# Designing a minibinder against a PilZ domain-containing protein from Desulfosarcina

The site poses a mixed chemical problem. Much of it is greasy: strands offer leucine, isoleucine and valine side chains that a binder has to cover. The loops around them add a positively charged arginine, a tyrosine, a proline, and backbone groups that can take part in hydrogen bonds. A good binder must bury the oily part without leaving polar groups unsatisfied. PilZ domains are best known as receptors for the bacterial messenger cyclic di-GMP.

Every structure and every verdict on binding below was computed; nothing was tested at the bench.

Target: MGMEKCGLTLQRGALLKFVDEEKGETTEGLFIGPEDNSDFVVVPLSETMLQKQVGEILHARCMFQGDMVQFRSKILKVIDYPVPLWRISVPTDVKKYDLRDHKRIQCSVSASIEAIHKGQFVTGILRDISKSGARCIFQSTDAPESPFEMDEKVTLRCTFPGIPGEQSALCKITEILKTEDELSIGIRFAEYAWWVPPYH

Starting minibinder, 73 residues: SIEELFRMVEELLSNPGLDDPRERLDSLKKAFREVIRYLRSKGLSDSERERFERYAIRLFEAIMEVHREIKAQ

Here is the predicted structure of the unmutated complex.
Amino acid sequence: MGMEKCGLTLQRGALLKFVDEEKGETTEGLFIGPEDNSDFVVVPLSETMLQKQVGEILHARCMFQGDMVQFRSKILKVIDYPVPLWRISVPTDVKKYDLRDHKRIQCSVSASIEAIHKGQFVTGILRDISKSGARCIFQSTDAPESPFEMDEKVTLRCTFPGIPGEQSALCKITEILKTEDELSIGIRFAEYAWWVPPYH
Amino acid sequence: SIEELFRMVEELLSNPGLDDPRERLDSLKKAFREVIRYLRSKGLSDSERERFERYAIRLFEAIMEVHREIKAQ
Repeated sequence: MGMEKCGLTLQRGALLKFVDEEKGETTEGLFIGPEDNSDFVVVPLSETMLQKQVGEILHARCMFQGDMVQFRSKILKVIDYPVPLWRISVPTDVKKYDLRDHKRIQCSVSASIEAIHKGQFVTGILRDISKSGARCIFQSTDAPESPFEMDEKVTLRCTFPGIPGEQSALCKITEILKTEDELSIGIRFAEYAWWVPPYH
Repeated sequence: SIEELFRMVEELLSNPGLDDPRERLDSLKKAFREVIRYLRSKGLSDSERERFERYAIRLFEAIMEVHREIKAQ
């Protein structure tokens, strides 16, 4: 119940990293679980964390469902016996970032981009992709302007190596660069493209 | 060695019933402290770290169980 309120359903044994920006310290704790549906139990892995006091605000990072998550929590209880542990409040100010999902995989995959409101499509090459966006390259034309507009909604279609079937993603154009030789567009997916493998 | 520690922890967790609860608690706490010491280290592979995390959870649960038994007396 406490975990459901904050939107984080951490697995027991998840590693929490606590950042003290003033001291430049990062320490670790092991998530054990909710005790009474309102508090989280953490085993601190560093002796410097044992010096923290009730009422202190913790700034934490963890991995949750493939994302790096940052949150704040307050130390409610410091217990030394039978083993050192903290009881901390339900996380607040939860922010989710997936650093691997924003790093681009380089590729050379045939793709089509369809302008949803125009009924036009253009075939090009997908040069890089992440779960959150991609870049497509097209042959430049004699026309001085791009066939695409900033913020235009488009559909990406491709068959990505190692993934069965044609993939389709709703996107928004976020960048247009035209040179003498090529047209390059940047797109952002409306929803994470979970079929894209993570960066390695 | 890591494998020696895991054998000792597994034996300790598998044989709960015959010792004085306070002696058992001491043994569990010592094992827990060693597992935590390894988790602090930087040299663990991902699979080793996962094994240590699982043992840490099992040891924690055993410690809290024995502690509750002691308090109920």

In the starting model, helices 2 and 3 of the binder covered the site. Binder Phe32, Ile36 and Arg40 came from helix 2, with Lys29 hydrogen-bonding to the backbone of target Pro82. Helix 3 supplied Ile57, Phe60, Ile63, Met64 and His67, plus Glu61, which formed a salt bridge with target Arg12. This design was the first parent.

## R40Y/E61L/I63D

This triple variant underperformed the parent in silico by a wide margin. In the parent, Arg40 lay against target Leu45 and hydrogen-bonded to its backbone, Glu61 paired with Arg12, and Ile63 covered Pro82 and Val83. The variant had no reliable predicted placement, so its new contacts cannot be read. A likely factor is charge and polarity: E61L removed the partner of Arg12, while I63D put a charge where an oily side chain had been. The three effects cannot be separated.

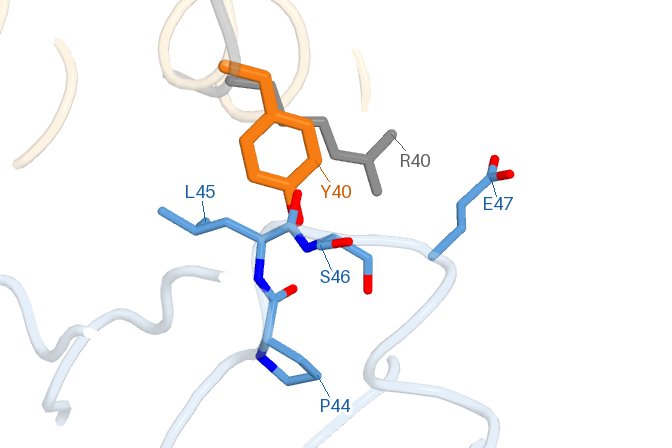
R40Y, with the old side chain in gray, the new one in orange and target residues Pro44, Leu45, Ser46 and Glu47 in blue, the variant laid onto the parent's pose. Only one of the repeated predictions is pictured each time, with dashes for its possible hydrogen bonds; the text goes by what most predictions agree on, which may be fewer bonds.

## K29L/R40M/F60M

Again the variant fell far short of the parent in silico. Two helix 2 mutations replaced side chains that hydrogen-bonded to target backbone, Lys29 at Pro82 and Arg40 at Leu45. On helix 3, F60M replaced an aromatic ring that touched Ile32, Val43, Val83 and Leu85. The prediction gave no dependable pose. Losing polar partners and the ring together may have been too much, but no single mutation can be blamed.

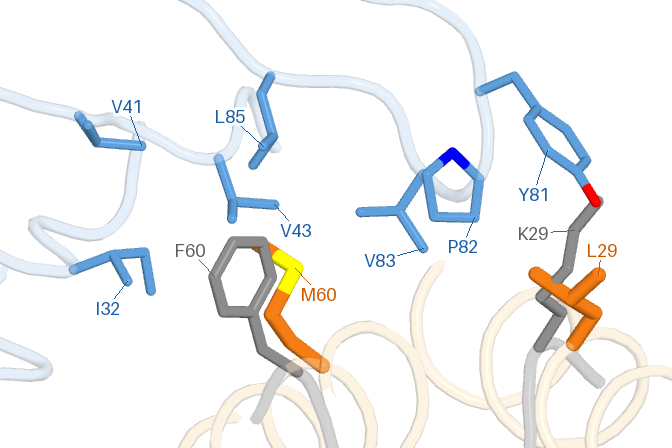
F60M and K29L, shown with target residues Ile32, Val41, Val43, Tyr81, Pro82, Val83 and Leu85.

## E61D

This single mutation on helix 3 outperformed the parent in silico, and Asp61 was carried forward. Glutamate and aspartate carry the same negative charge, and the modelled salt bridge with target Arg12 was present in both. Nearby, binder Ile57 lost its contact with Ile32. The shorter acid may simply suit this spot better, though the listed contacts do not show why.

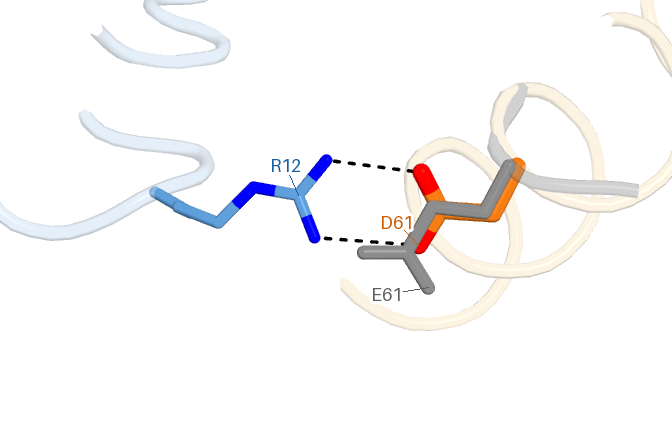
E61D, shown with target residue Arg12.

## M64V

Shortening this helix 3 side chain made the variant underperform the parent in silico. Met64 had rested against target Pro82; Val64 made no lasting contact with the target. The smaller valine probably could not cover the proline as methionine did. Met64 stayed.

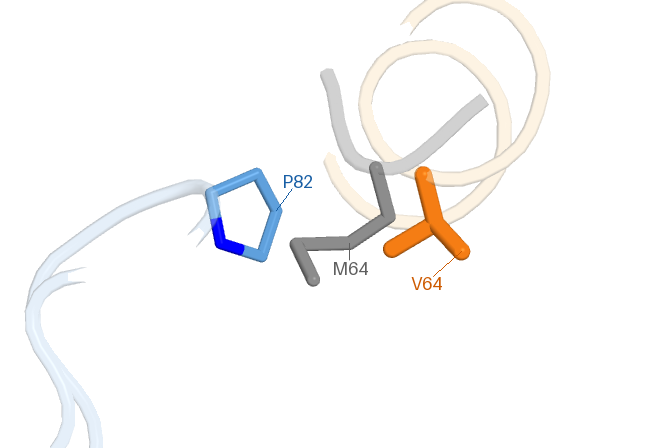
M64V, shown with target residue Pro82.

## D61N

Swapping the new aspartate for asparagine gave a variant that underperformed the parent in silico. The two side chains are close in size, but asparagine is neutral. The salt bridge with target Arg12 disappeared, and Asn61 found no steady contact in its place. That points to the negative charge as what matters here, and Asp61 was kept.

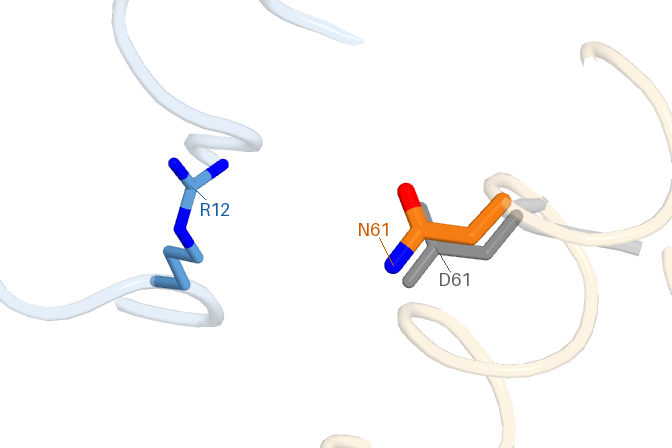
D61N, shown with target residue Arg12.

## F32M/E53D/M64Q

The parent outperformed this variant in silico by a large margin. Phe32, on helix 2, had covered target Val43 and Val83, and Met64 had covered Pro82. Glu53, at the other end of the helix 3 contact surface, made only light contact with Gly13, Leu15 and Leu30. No trustworthy pose emerged for the variant. Exchanging an aromatic ring and an oily side chain for less suitable groups is a plausible cause, but the mutations came as a set.

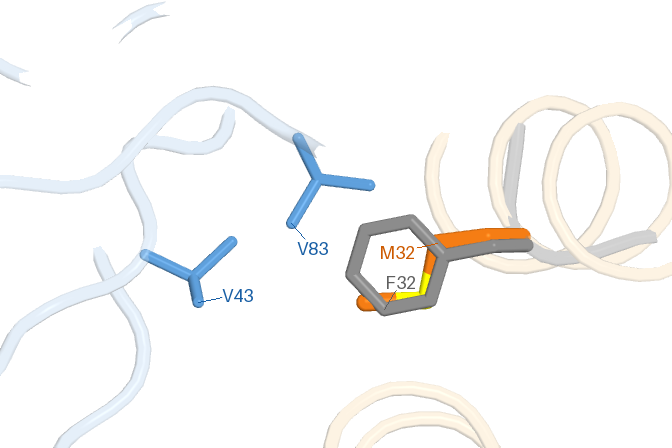
F32M, shown with target residues Val43 and Val83, the variant laid onto the parent's pose.

## D46G

In silico, this variant performed on a par with the parent. Residue 46 begins in helix 3, and neither the aspartate nor the glycine had a steady contact with the target. With no interface role to lose, a neutral result is unsurprising. The parent was retained.

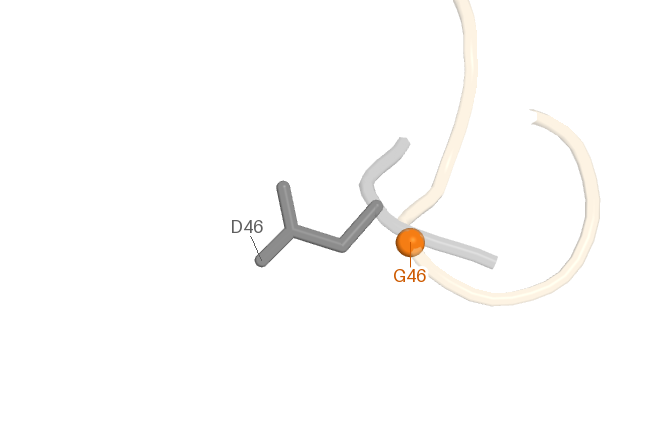
D46G, with no target residue close enough to be drawn.

## D20P

Here too, variant and parent were level in silico. Position 20 lies in a binder loop, away from any steady target contact both before and after the change. Proline restricts the backbone, but the loop appears to have tolerated it in the model. Asp20 remained in the parent.

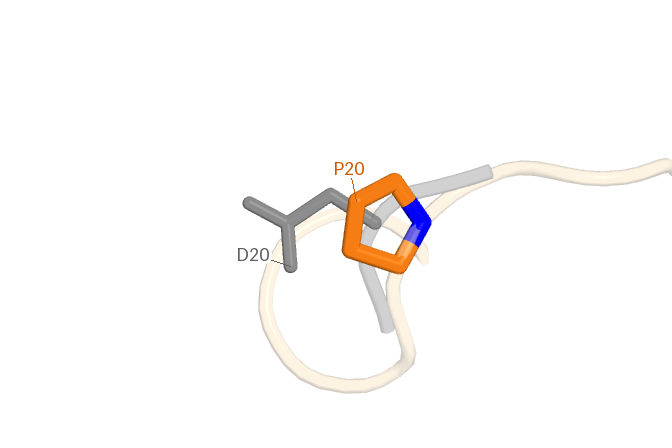
D20P, with no target residue close enough to be drawn.

## H67K

The lysine variant underperformed the parent in silico. His67, on helix 3, had lain against target Tyr81 and Pro82; Lys67 kept only the tyrosine. The whole pose also moved: Lys29 lost its hydrogen bond to the Pro82 backbone, Phe32 traded Val43 for Pro82, and Ile36 left Leu45. Replacing an aromatic ring with a flexible charged chain may suit this tyrosine and proline surface less well.

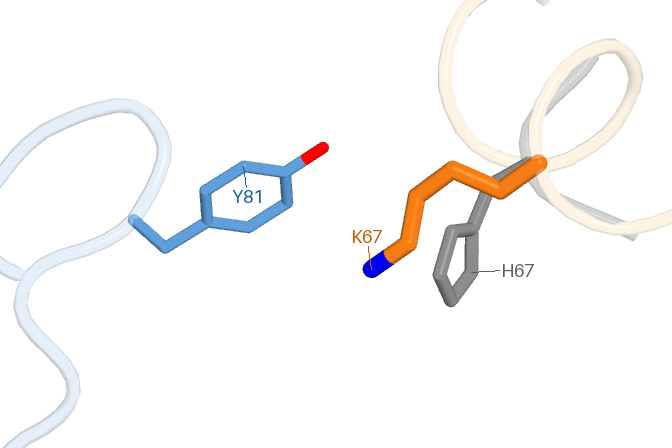
H67K, shown with target residue Tyr81, the old binder laid onto the new pose.

## F32G/L39T/E53P

This combination underperformed the parent in silico. Gly32 has no side chain with which to replace Phe32 over Val43 and Val83, and it made no steady contact. Thr39 gained a hydrogen bond to the backbone of target Leu45, and Pro53 sat against Gly13. The pose shifted, bringing binder Arg49 near target Lys17, two like charges. The new contacts evidently did not compensate for the losses, although the share of each mutation is unknown.

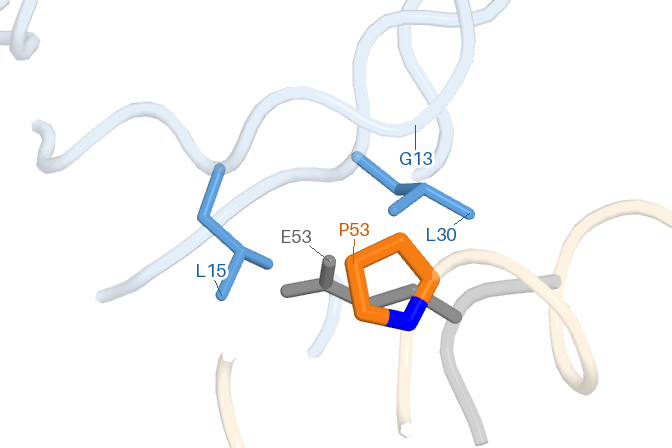
E53P, shown with target residues Gly13, Leu15 and Leu30.

## R40M

Tested alone, this helix 2 mutation left the variant about equal to the parent in silico. Methionine gave up arginine's hydrogen bond to the Leu45 backbone but still covered the Leu45 side chain. Oily contact may offset the lost polar one. Arg40 stayed in the parent, since the change brought no predicted gain.

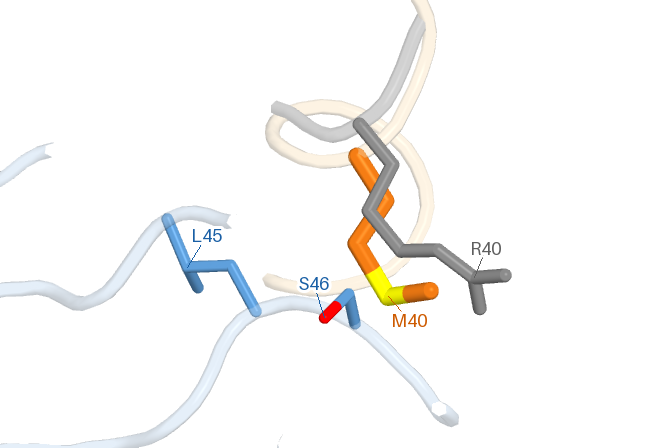
R40M, shown with target residues Leu45 and Ser46.

## I36V/E53D/I63L

Three conservative mutations together underperformed the parent in silico. Yet Val36 still touched Leu45, Leu63 still covered Pro82 and Val83, and Asp53, like Glu53, made only slight contact, now without Leu15. The contacts offer little explanation, and the drop cannot be assigned to one position.

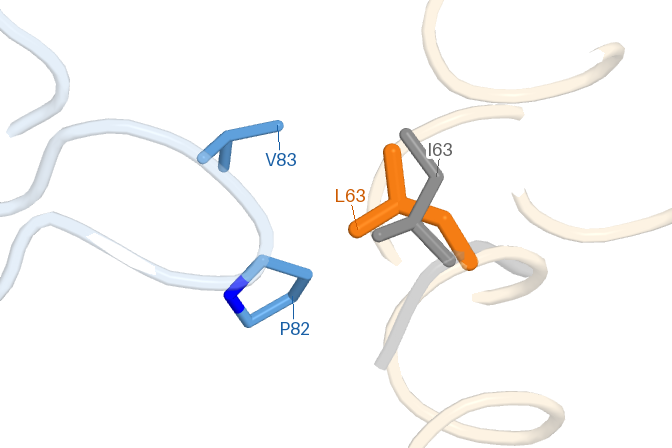
I63L, shown with target residues Pro82 and Val83.

## K29E/I57V/V66T

This variant neither outperformed nor underperformed the parent in silico. Glu29 exchanged the backbone hydrogen bond at Pro82 for a hydrogen bond and close contact with target Tyr81. Val57 still touched Arg12 but not Gly13, while position 66 had no steady contact either way. The pose shifted, with Phe32 and Ile36 changing partners and Phe60 losing Val43. Gains and losses may have balanced. None of the three was adopted.

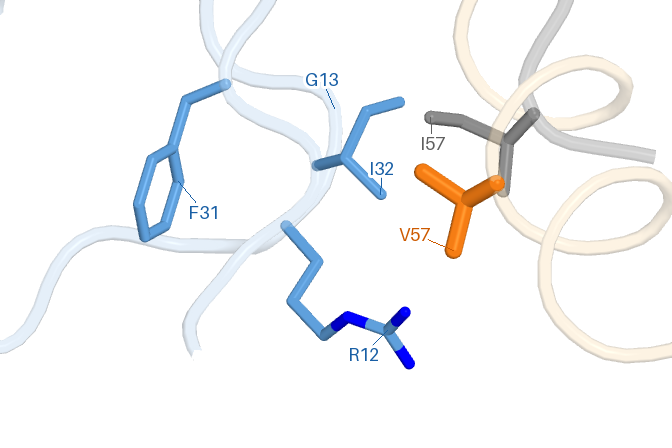
I57V, shown with target residues Arg12, Gly13, Phe31 and Ile32.

## R40Y/E53K/I57R

In silico, the variant was far weaker than the parent, and its pose could not be trusted. Arg40 had served target Leu45, Glu53 had made light contact, and Ile57 had touched Arg12 and Gly13. Two of the mutations introduced positive charge, and I57R did so where the parent met Arg12. Repulsion between like charges is a reasonable suspicion, but the combination does not prove it.

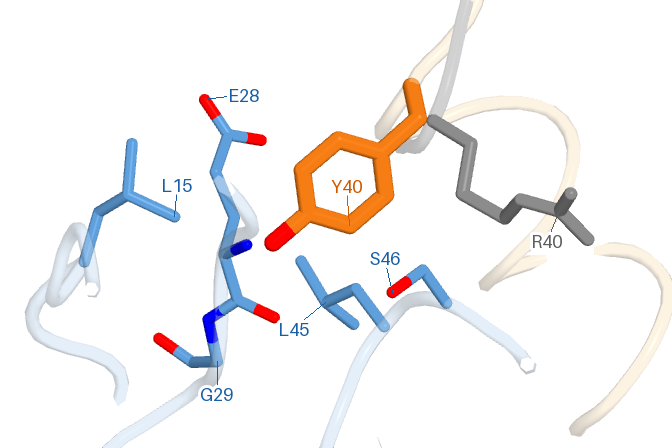
R40Y, shown with target residues Leu15, Glu28, Gly29, Leu45 and Ser46, the variant laid onto the parent's pose.

## E53Q

This helix 3 mutation outperformed the parent in silico, and Gln53 was carried forward. Glu53 had only grazed Gly13, Leu15 and Leu30. Gln53 settled against Gly13 and formed a modelled hydrogen bond to its backbone. A neutral, polar side chain probably suits this spot, where the target offers backbone groups beside oily residues.

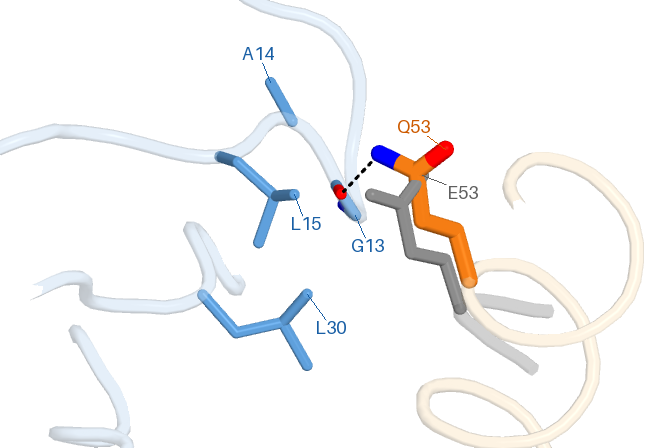
E53Q, shown with target residues Gly13, Ala14, Leu15 and Leu30.

## S45T/R49L/I57V

Together these mutations outperformed the parent in silico, and all three were carried forward. Position 45, in a loop, made no steady target contact before or after. On helix 3, Leu49 touched Leu15 more lightly than Arg49 had, and Val57 kept Arg12 but lost Gly13. The contacts became sparser, so they do not explain the gain, nor can it be credited to one mutation.

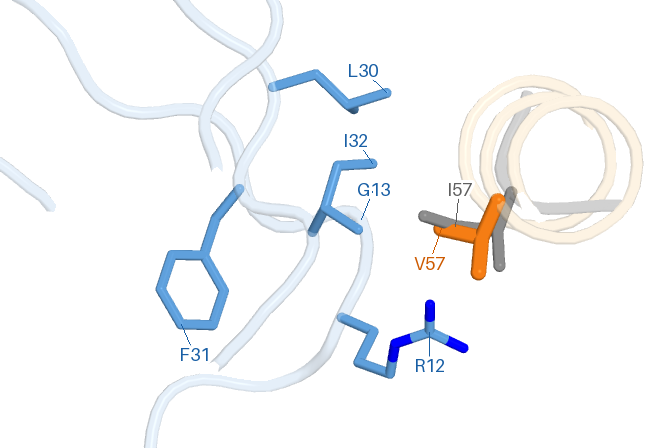
I57V, shown with target residues Arg12, Gly13, Leu30, Phe31 and Ile32.

## The final design

The best design overall was this last variant, carrying S45T/R49L/E53Q/I57V/E61D relative to the start. It outperformed the starting design by a large margin in silico, with a confident predicted interface.

Final minibinder: SIEELFRMVEELLSNPGLDDPRERLDSLKKAFREVIRYLRSKGLTDSELERFQRYAVRLFDAIMEVHREIKAQ

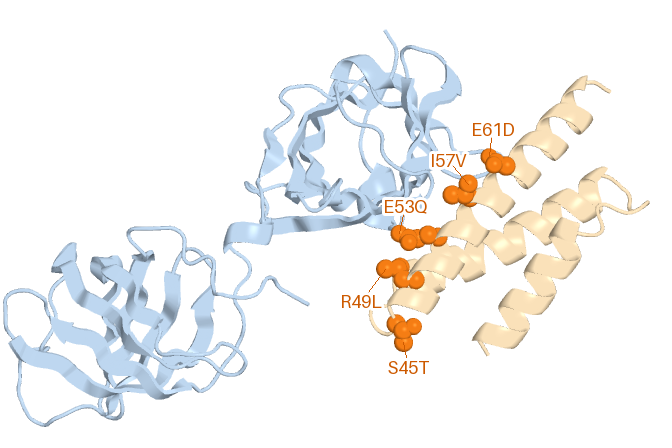
The whole final complex, with the target in pale blue, the binder in pale orange and the side chains that differ from the start as orange spheres.

## What this target wants from a binder

The predictions favor a negative charge at binder position 61 to pair with target Arg12. Aspartate was preferred to glutamate, and neutral asparagine lost ground. At position 53 they favor glutamine, which reaches the Gly13 backbone; aspartate, proline and lysine appeared there only in weaker combinations.

Oily cover matters over Pro82, where Met64 was preferred to valine, and His67 was preferred to lysine beside Tyr81. Phe32, Phe60 and Ile63 are best kept as large oily side chains over the valines and Pro82: every variant that changed them did worse, though always alongside other mutations.

Some positions look more forgiving. Arg40 could become methionine without predicted loss, so oily contact with Leu45 seems sufficient there, while tyrosine appeared only in failed sets. Valine at position 57 was tolerated in two combinations, whereas arginine appeared in a failed one. Positions 20 and 46, away from the target, were neutral to the single changes tried.

The main things to avoid are losing the acid opposite Arg12, trimming the side chain over Pro82, and, more tentatively, adding positive charge near Arg12 or replacing several core contacts at once.